# Shaping a nanobody against a DUF2247 protein

The starting design is a nanobody (VHH) of 116 residues that has no reliably predicted way of sitting on its target, a DUF2247 domain-containing protein from Bacilli. All structures and outcomes here are model predictions, and none has been tested by experiment.

Starting nanobody: EVQLVESGGGLVQAGGSLRLFCAASGFDDDVYLSAWLRQAPGKRREWVALIVDDGITAYADSVKDRFTISRDNAKNTVSLQMNSLKPEDTAIYFCARREDGGNFLWGQGTQVTVSS

Target: MKLADFRKRGLKYSWKTIYVGITQFFLTEEAISDYAVELMEKGDDSEIICDLAWQVDSNDLDQVLSDIKNSFFPNLKVEEIKQEERKLRLIHLTDLKEKNLDEKELLEEITKFYDDHDYPEEMASFIPYMPQEFASTNQDMVNRFYDFLRSEKTKLISELKGNCEQIR

Numbering runs sequentially along each chain and follows no antibody scheme. Target residues are labelled as such, and all others belong to the nanobody. Each mutant is compared with the parent sequence, the best design up to that point.

## 1. I56R, R98L, G101R and F104L

When introduced together, I56R in CDR2 and R98L, G101R and F104L in CDR3 are predicted to impair binding. Neither this mutant nor its parent can be placed reliably on the target, so no contacts explain the difference. The starting design remains the parent.

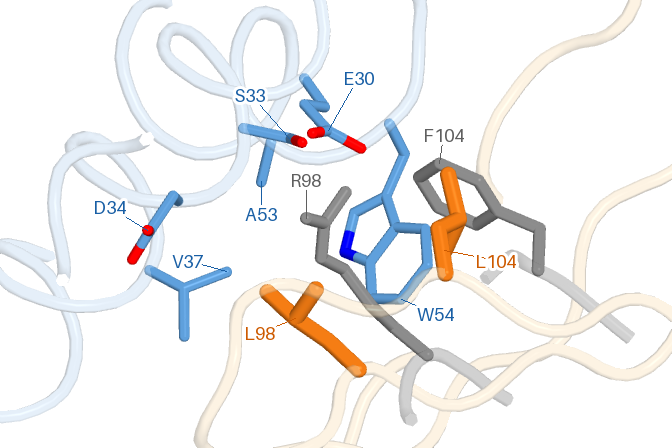
R98L and F104L near target E30, S33, D34, V37, A53 and W54, with old side chains gray, new ones orange and target residues blue. Throughout, dashed lines are the polar contacts of just the one model drawn; only those that persist from model to model count as bonds in the text.

## 2. Y32L, G102N and F104Q

It would seem that Y32L in CDR1, with G102N and F104Q in CDR3, leaves predicted affinity higher. The nanobody now takes a definite position. Q104 hydrogen-bonds to the backbone of target A53 and Q55 and rests against target W54 and Q55, while L32 only grazes target E41 and N102 grazes target D34.

A glutamine amide offers hydrogen bonds that phenylalanine cannot, which may help, although the three effects cannot be separated. All three replacements are carried forward.

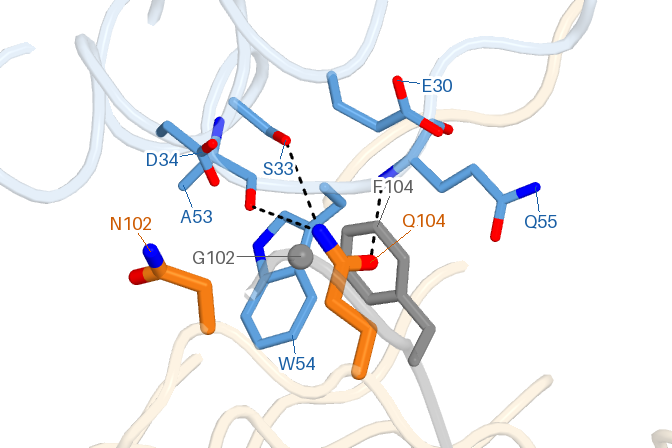
F104Q and G102N with target D34, A53, W54 and Q55.

## 3. R98D

Relative to the parent sequence, R98D in CDR3 is expected to bind far worse. R98 forms a salt bridge with target D34, hydrogen-bonds to target S33 and the backbone of target A53, and lies against target V37 and W54. With aspartate, no dependable placement remains. This short side chain probably fails to cover the nonpolar pair and brings negative charge toward target D34. R98 stays.

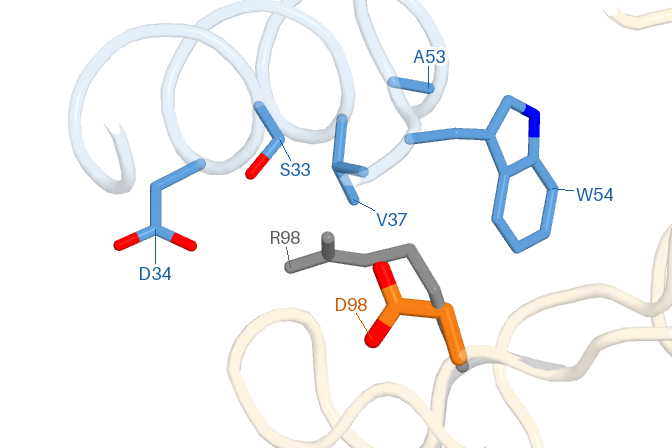
R98D overlaid on the parent's pose, with target S33, D34, V37, A53 and W54.

## 4. A35Y

When introduced into CDR1, A35Y is predicted to impair binding severely. The methyl group of A35 sits against target W54, whereas the mutant has no settled position. Tyrosine is probably too large for the space beside the tryptophan ring. Alanine is retained.

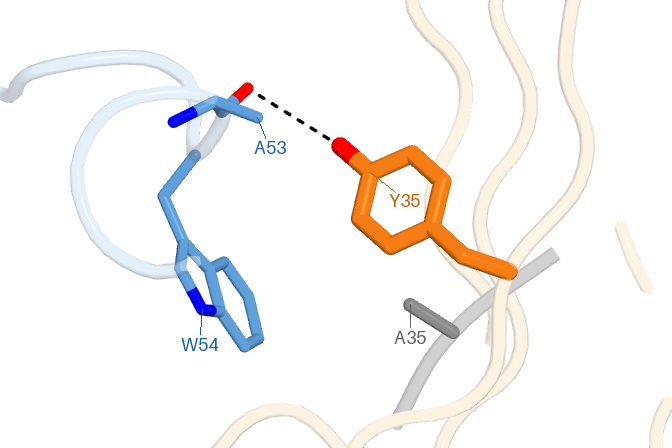
A35Y beside target A53 and W54.

## 5. A58S, R97A, R98P and N102L

It would seem that A58S in CDR2, with R97A, R98P and N102L in CDR3, leaves modelled affinity much lower. In the parent, A58, R97 and N102 merely brush target C50, W54 and D34, respectively, while R98 is extensively engaged. The mutant no longer docks convincingly. Proline cannot reproduce the reach of arginine and may distort the loop, but any of the four replacements could contribute. None is kept.

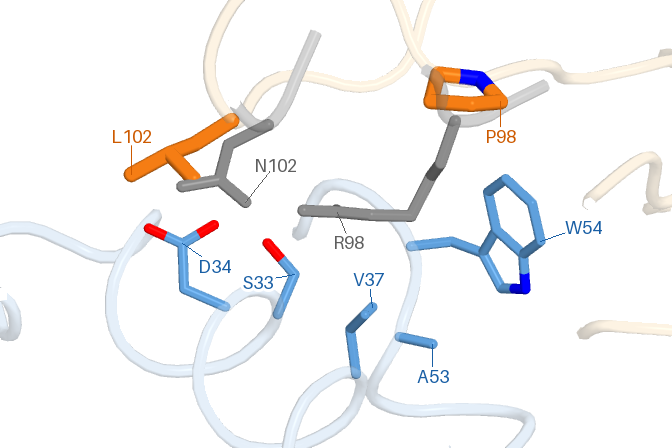
R98P and N102L overlaid on the parent's pose, with target S33, D34, V37, A53 and W54.

## 6. S34R

Relative to the parent sequence, S34R in CDR1 is predicted to bind better. S34 has only a glancing contact with target W54, and R34 has no persistent partner on the target. Framework W106 also loses its contact with target Q55. These contacts do not explain the gain. R34 joins the parent sequence.

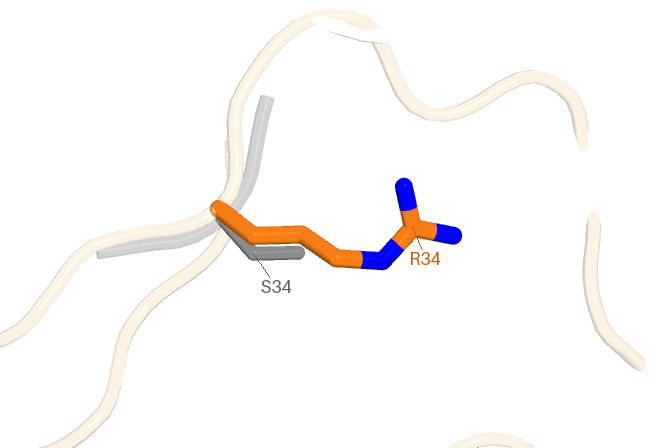
S34R, with no target residue close enough to be drawn.

## 7. R98M

When introduced into CDR3, R98M improves predicted binding. The arginine's salt bridge and hydrogen bonds disappear, and methionine touches only target W54. The nanobody shifts: L32 meets target V37, L33 trades target M40 for target V37 and A53, and framework R44 parts from target D60 and D67.

Positive charge at position 98 thus appears dispensable. Arginine and methionine share a long, flexible stem that can lie against tryptophan, and this may be what matters. M98 is carried forward.

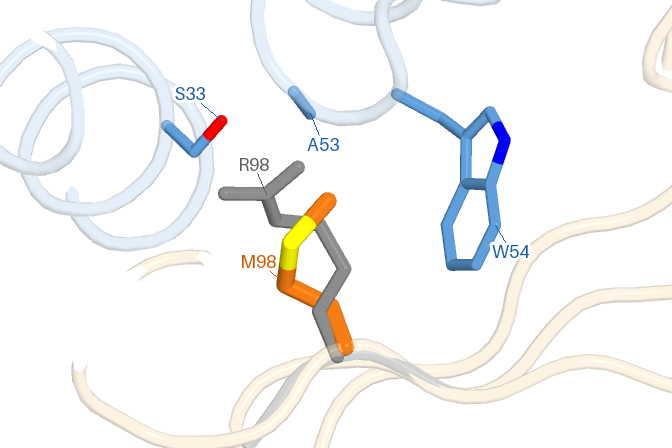
R98M with target S33, A53 and W54, the old binder superimposed on the new pose.

## 8. L33I, L50I and N102H

It would seem that L33I in CDR1, L50I in CDR2 and N102H in CDR3 leave computed affinity far lower. I33 keeps target V37 and W54 but loses target A53, and I50 touches target M40 and C50 as leucine does. Position 102 exchanges contact with target E30 and a hydrogen bond to target S33 for packing and a hydrogen bond at target D34. Framework W47 gains target E47.

Isoleucine branches nearer the backbone than leucine and may fit less comfortably, but these modest contact changes identify no single cause. The parent is unchanged.

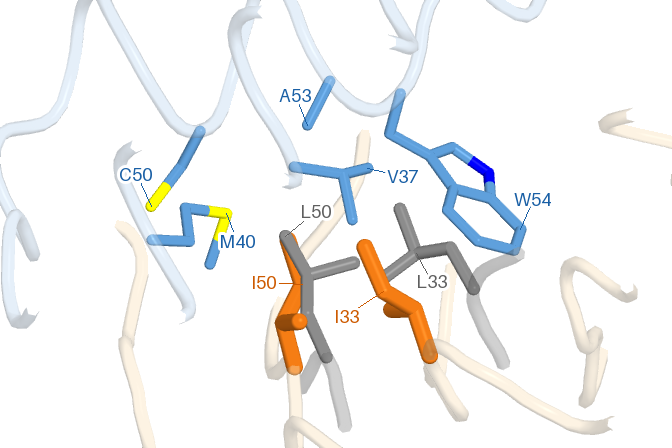
L33I and L50I with target V37, M40, C50, A53 and W54.

## 9. A96N

Relative to the parent sequence, A96N in CDR3 is expected to bind much worse. A96 nestles against target W54, and with asparagine the model finds no reliable arrangement. A larger side chain probably crowds the ring, and burying a polar amide may add to the cost. A96 remains.

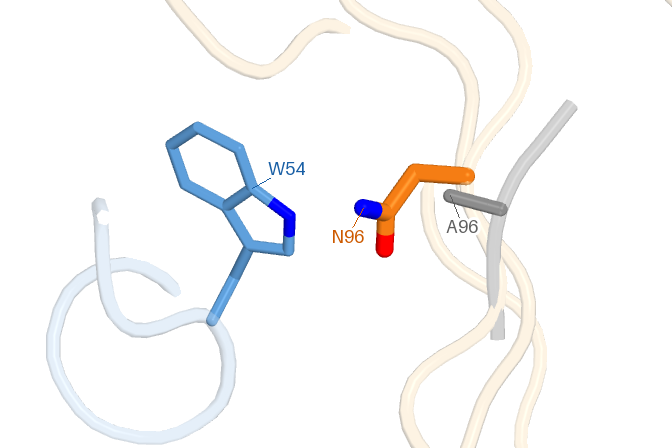
A96N beside target W54.

## 10. V52K

When introduced into CDR2, V52K is predicted to improve binding. V52 lies against target V37, M40 and E41, whereas K52 makes no lasting contact. The nanobody shifts, so that R44 forms a salt bridge with target D51 and touches target D60, and L33 returns to target M40. L32 and L33 leave target V37, and L33 also leaves target A53.

The benefit may come from this repositioning, or from adding positive charge near an acidic surface. K52 is kept.

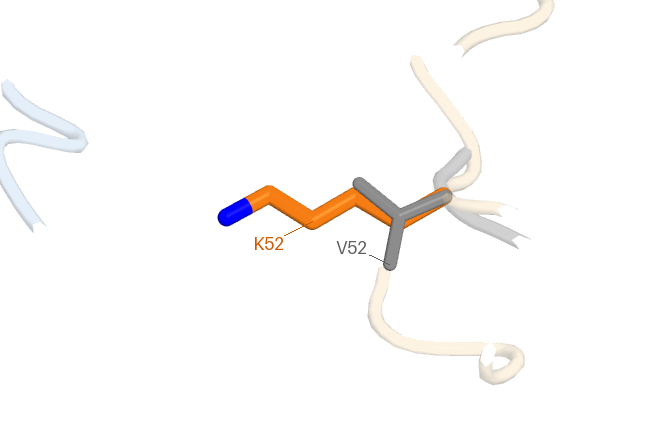
V52K, with the old binder superimposed on the new pose and no target residue near enough to draw.

## 11. V31I, L33M, A58L and D100Y

It would seem that V31I and L33M in CDR1, A58L in CDR2 and D100Y in CDR3 leave predicted affinity higher. M33 preserves the leucine's contacts with target M40 and W54, and L58 reaches target D45, which alanine does not. Positions 31 and 100 have no stable target contact before or after.

Elsewhere, K52 gains a salt bridge with target D45, W106 regains target Q55, and N102 meets target V37 while losing its hydrogen bond to target S33. Better CDR2 contact and the removal of a negative charge could both help, though no replacement is tested alone. All four are carried forward.

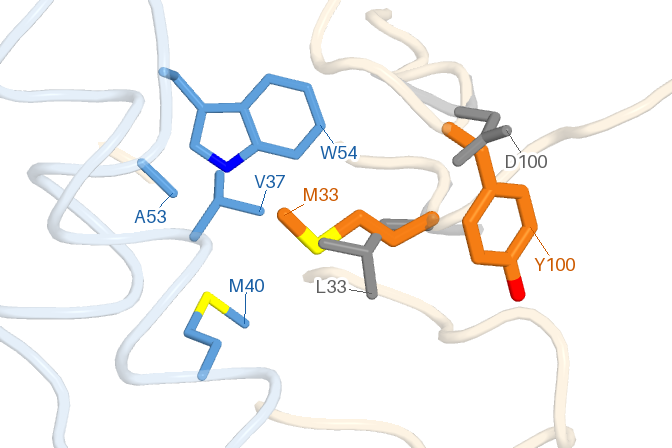
L33M and D100Y with target V37, M40, A53 and W54.

## 12. A35V

Relative to the parent sequence, A35V in CDR1 is modelled as binding far worse. Valine still touches target W54, but R44 moves its salt bridge from target D51 to target D60 and leaves target V64. Framework R45 loses its hydrogen bond to the backbone of target Q55.

New hydrogen bonds, from W47 to target D51 and from K52 to the backbone of target M40, apparently do not compensate. Together with A35Y, this suggests that even modest extra bulk unsettles the fit. A35 stays.

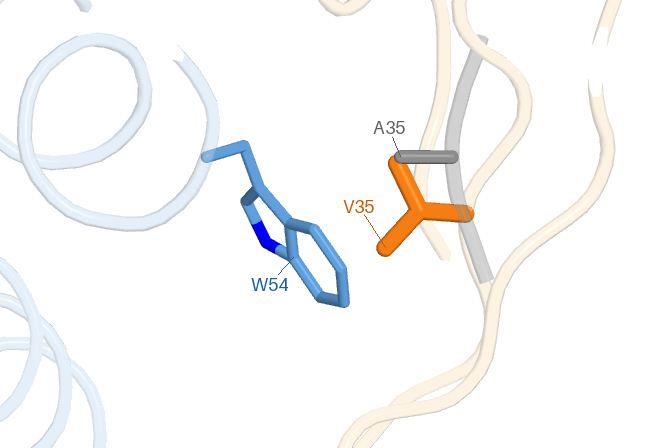
A35V beside target W54.

## 13. A96W

When introduced into CDR3, A96W greatly impairs predicted binding. W96 contacts target W54 as alanine does, but M33 loses that ring, and R44 loses its salt bridge to target D51 and its contact with target D60. K52 gains a hydrogen bond to the backbone of target M40, and Q104 one to target S33. As with asparagine, the likely problem is lack of room. The replacement is dropped.

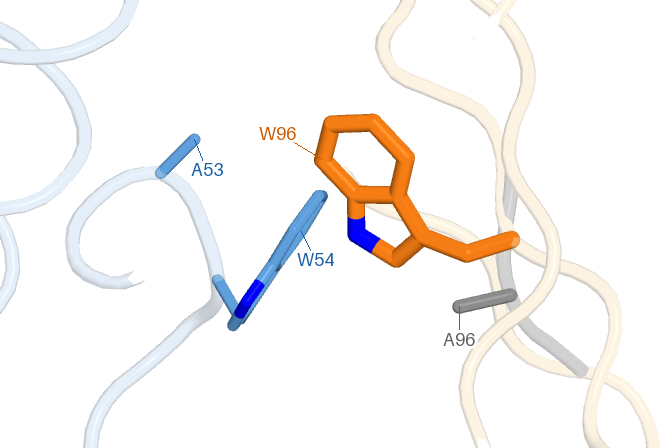
A96W beside target A53 and W54.

## 14. M98H

It would seem that M98H in CDR3 leaves computed affinity lower. Histidine keeps the methionine's contacts with target V37 and W54 and adds a hydrogen bond to the backbone of target A53. K52 bonds to the backbone of target M40, and N102 rests against target D34. However, R44 swaps target D51 for target D60 and leaves target V64, while R45 releases the backbone of target Q55.

A rigid ring may adapt less well than methionine, so that a local hydrogen bond comes at a cost elsewhere. M98 is retained.

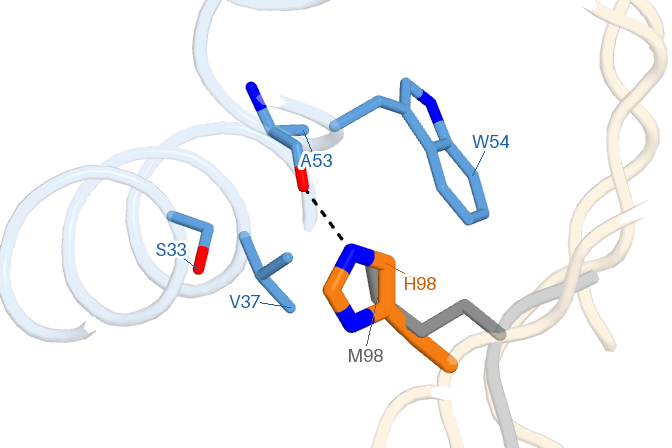
M98H with target S33, V37, A53 and W54.

## 15. A35K, L50D and Q104H

Relative to the parent sequence, the mutant with A35K in CDR1, L50D in CDR2 and Q104H in CDR3 is predicted to bind far worse. It has no trustworthy placement. Lysine adds bulk and charge where alanine meets target W54, aspartate replaces a nonpolar contact with target M40 and C50, and histidine may miss the glutamine's bonds to the backbone of target A53 and Q55. Each is a plausible cause, and none is kept.

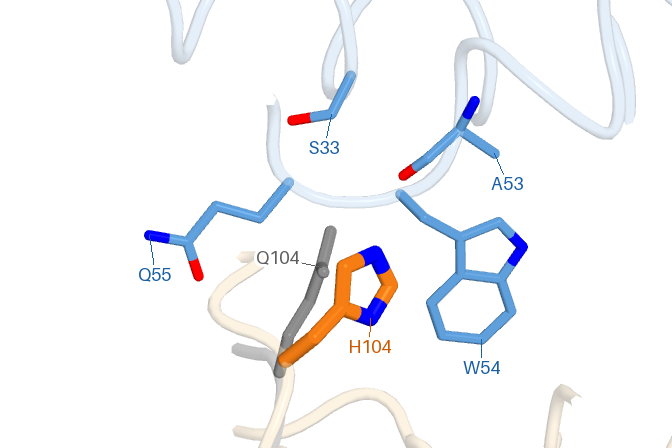
Q104H overlaid on the parent's pose, with target S33, A53, W54 and Q55.

## The resulting design and what the target favors

Mutant 11 is the best design overall, with a confidently modelled interface and far better predicted binding than the start. It carries V31I, Y32L, L33M, S34R, V52K, A58L, R98M, D100Y, G102N and F104Q.

Final nanobody: EVQLVESGGGLVQAGGSLRLFCAASGFDDDILMRAWLRQAPGKRREWVALIKDDGITLYADSVKDRFTISRDNAKNTVSLQMNSLKPEDTAIYFCARMEYGNNQLWGQGTQVTVSS

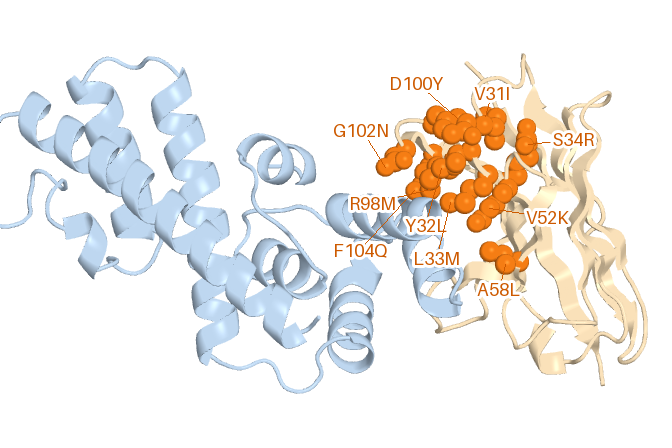
The final complex, with the target pale blue, the nanobody pale orange and side chains that differ from the start as orange spheres.

The predictions favor a nanobody that encloses target W54, a loop residue, in a largely nonpolar pocket. Small A35 and A96 leave room for the ring, while flexible M33 and M98 and framework L37, W47 and W106 surround it. Nearby, nonpolar L50 covers the target's helical residues M40 and C50.

Around this core, the favored design offers polar partners. Q104 hydrogen-bonds to the backbone of target A53 and Q55, R45 to the backbone of target Q55, and N102 to target D34. Basic side chains meet the acidic rim, with R44 at target D51 and D67, and K52 at target D45, which L58 also touches.

The predictions argue most clearly against enlarging positions 35 and 96 or placing an acid at 98, where methionine is also preferred to arginine and histidine. Isoleucine at 33 or 50, aspartate at 50, proline at 98 and histidine at 104 are suspect, though seen only in combinations. An added hydrogen bond appears to be worth less than an undisturbed fit around target W54.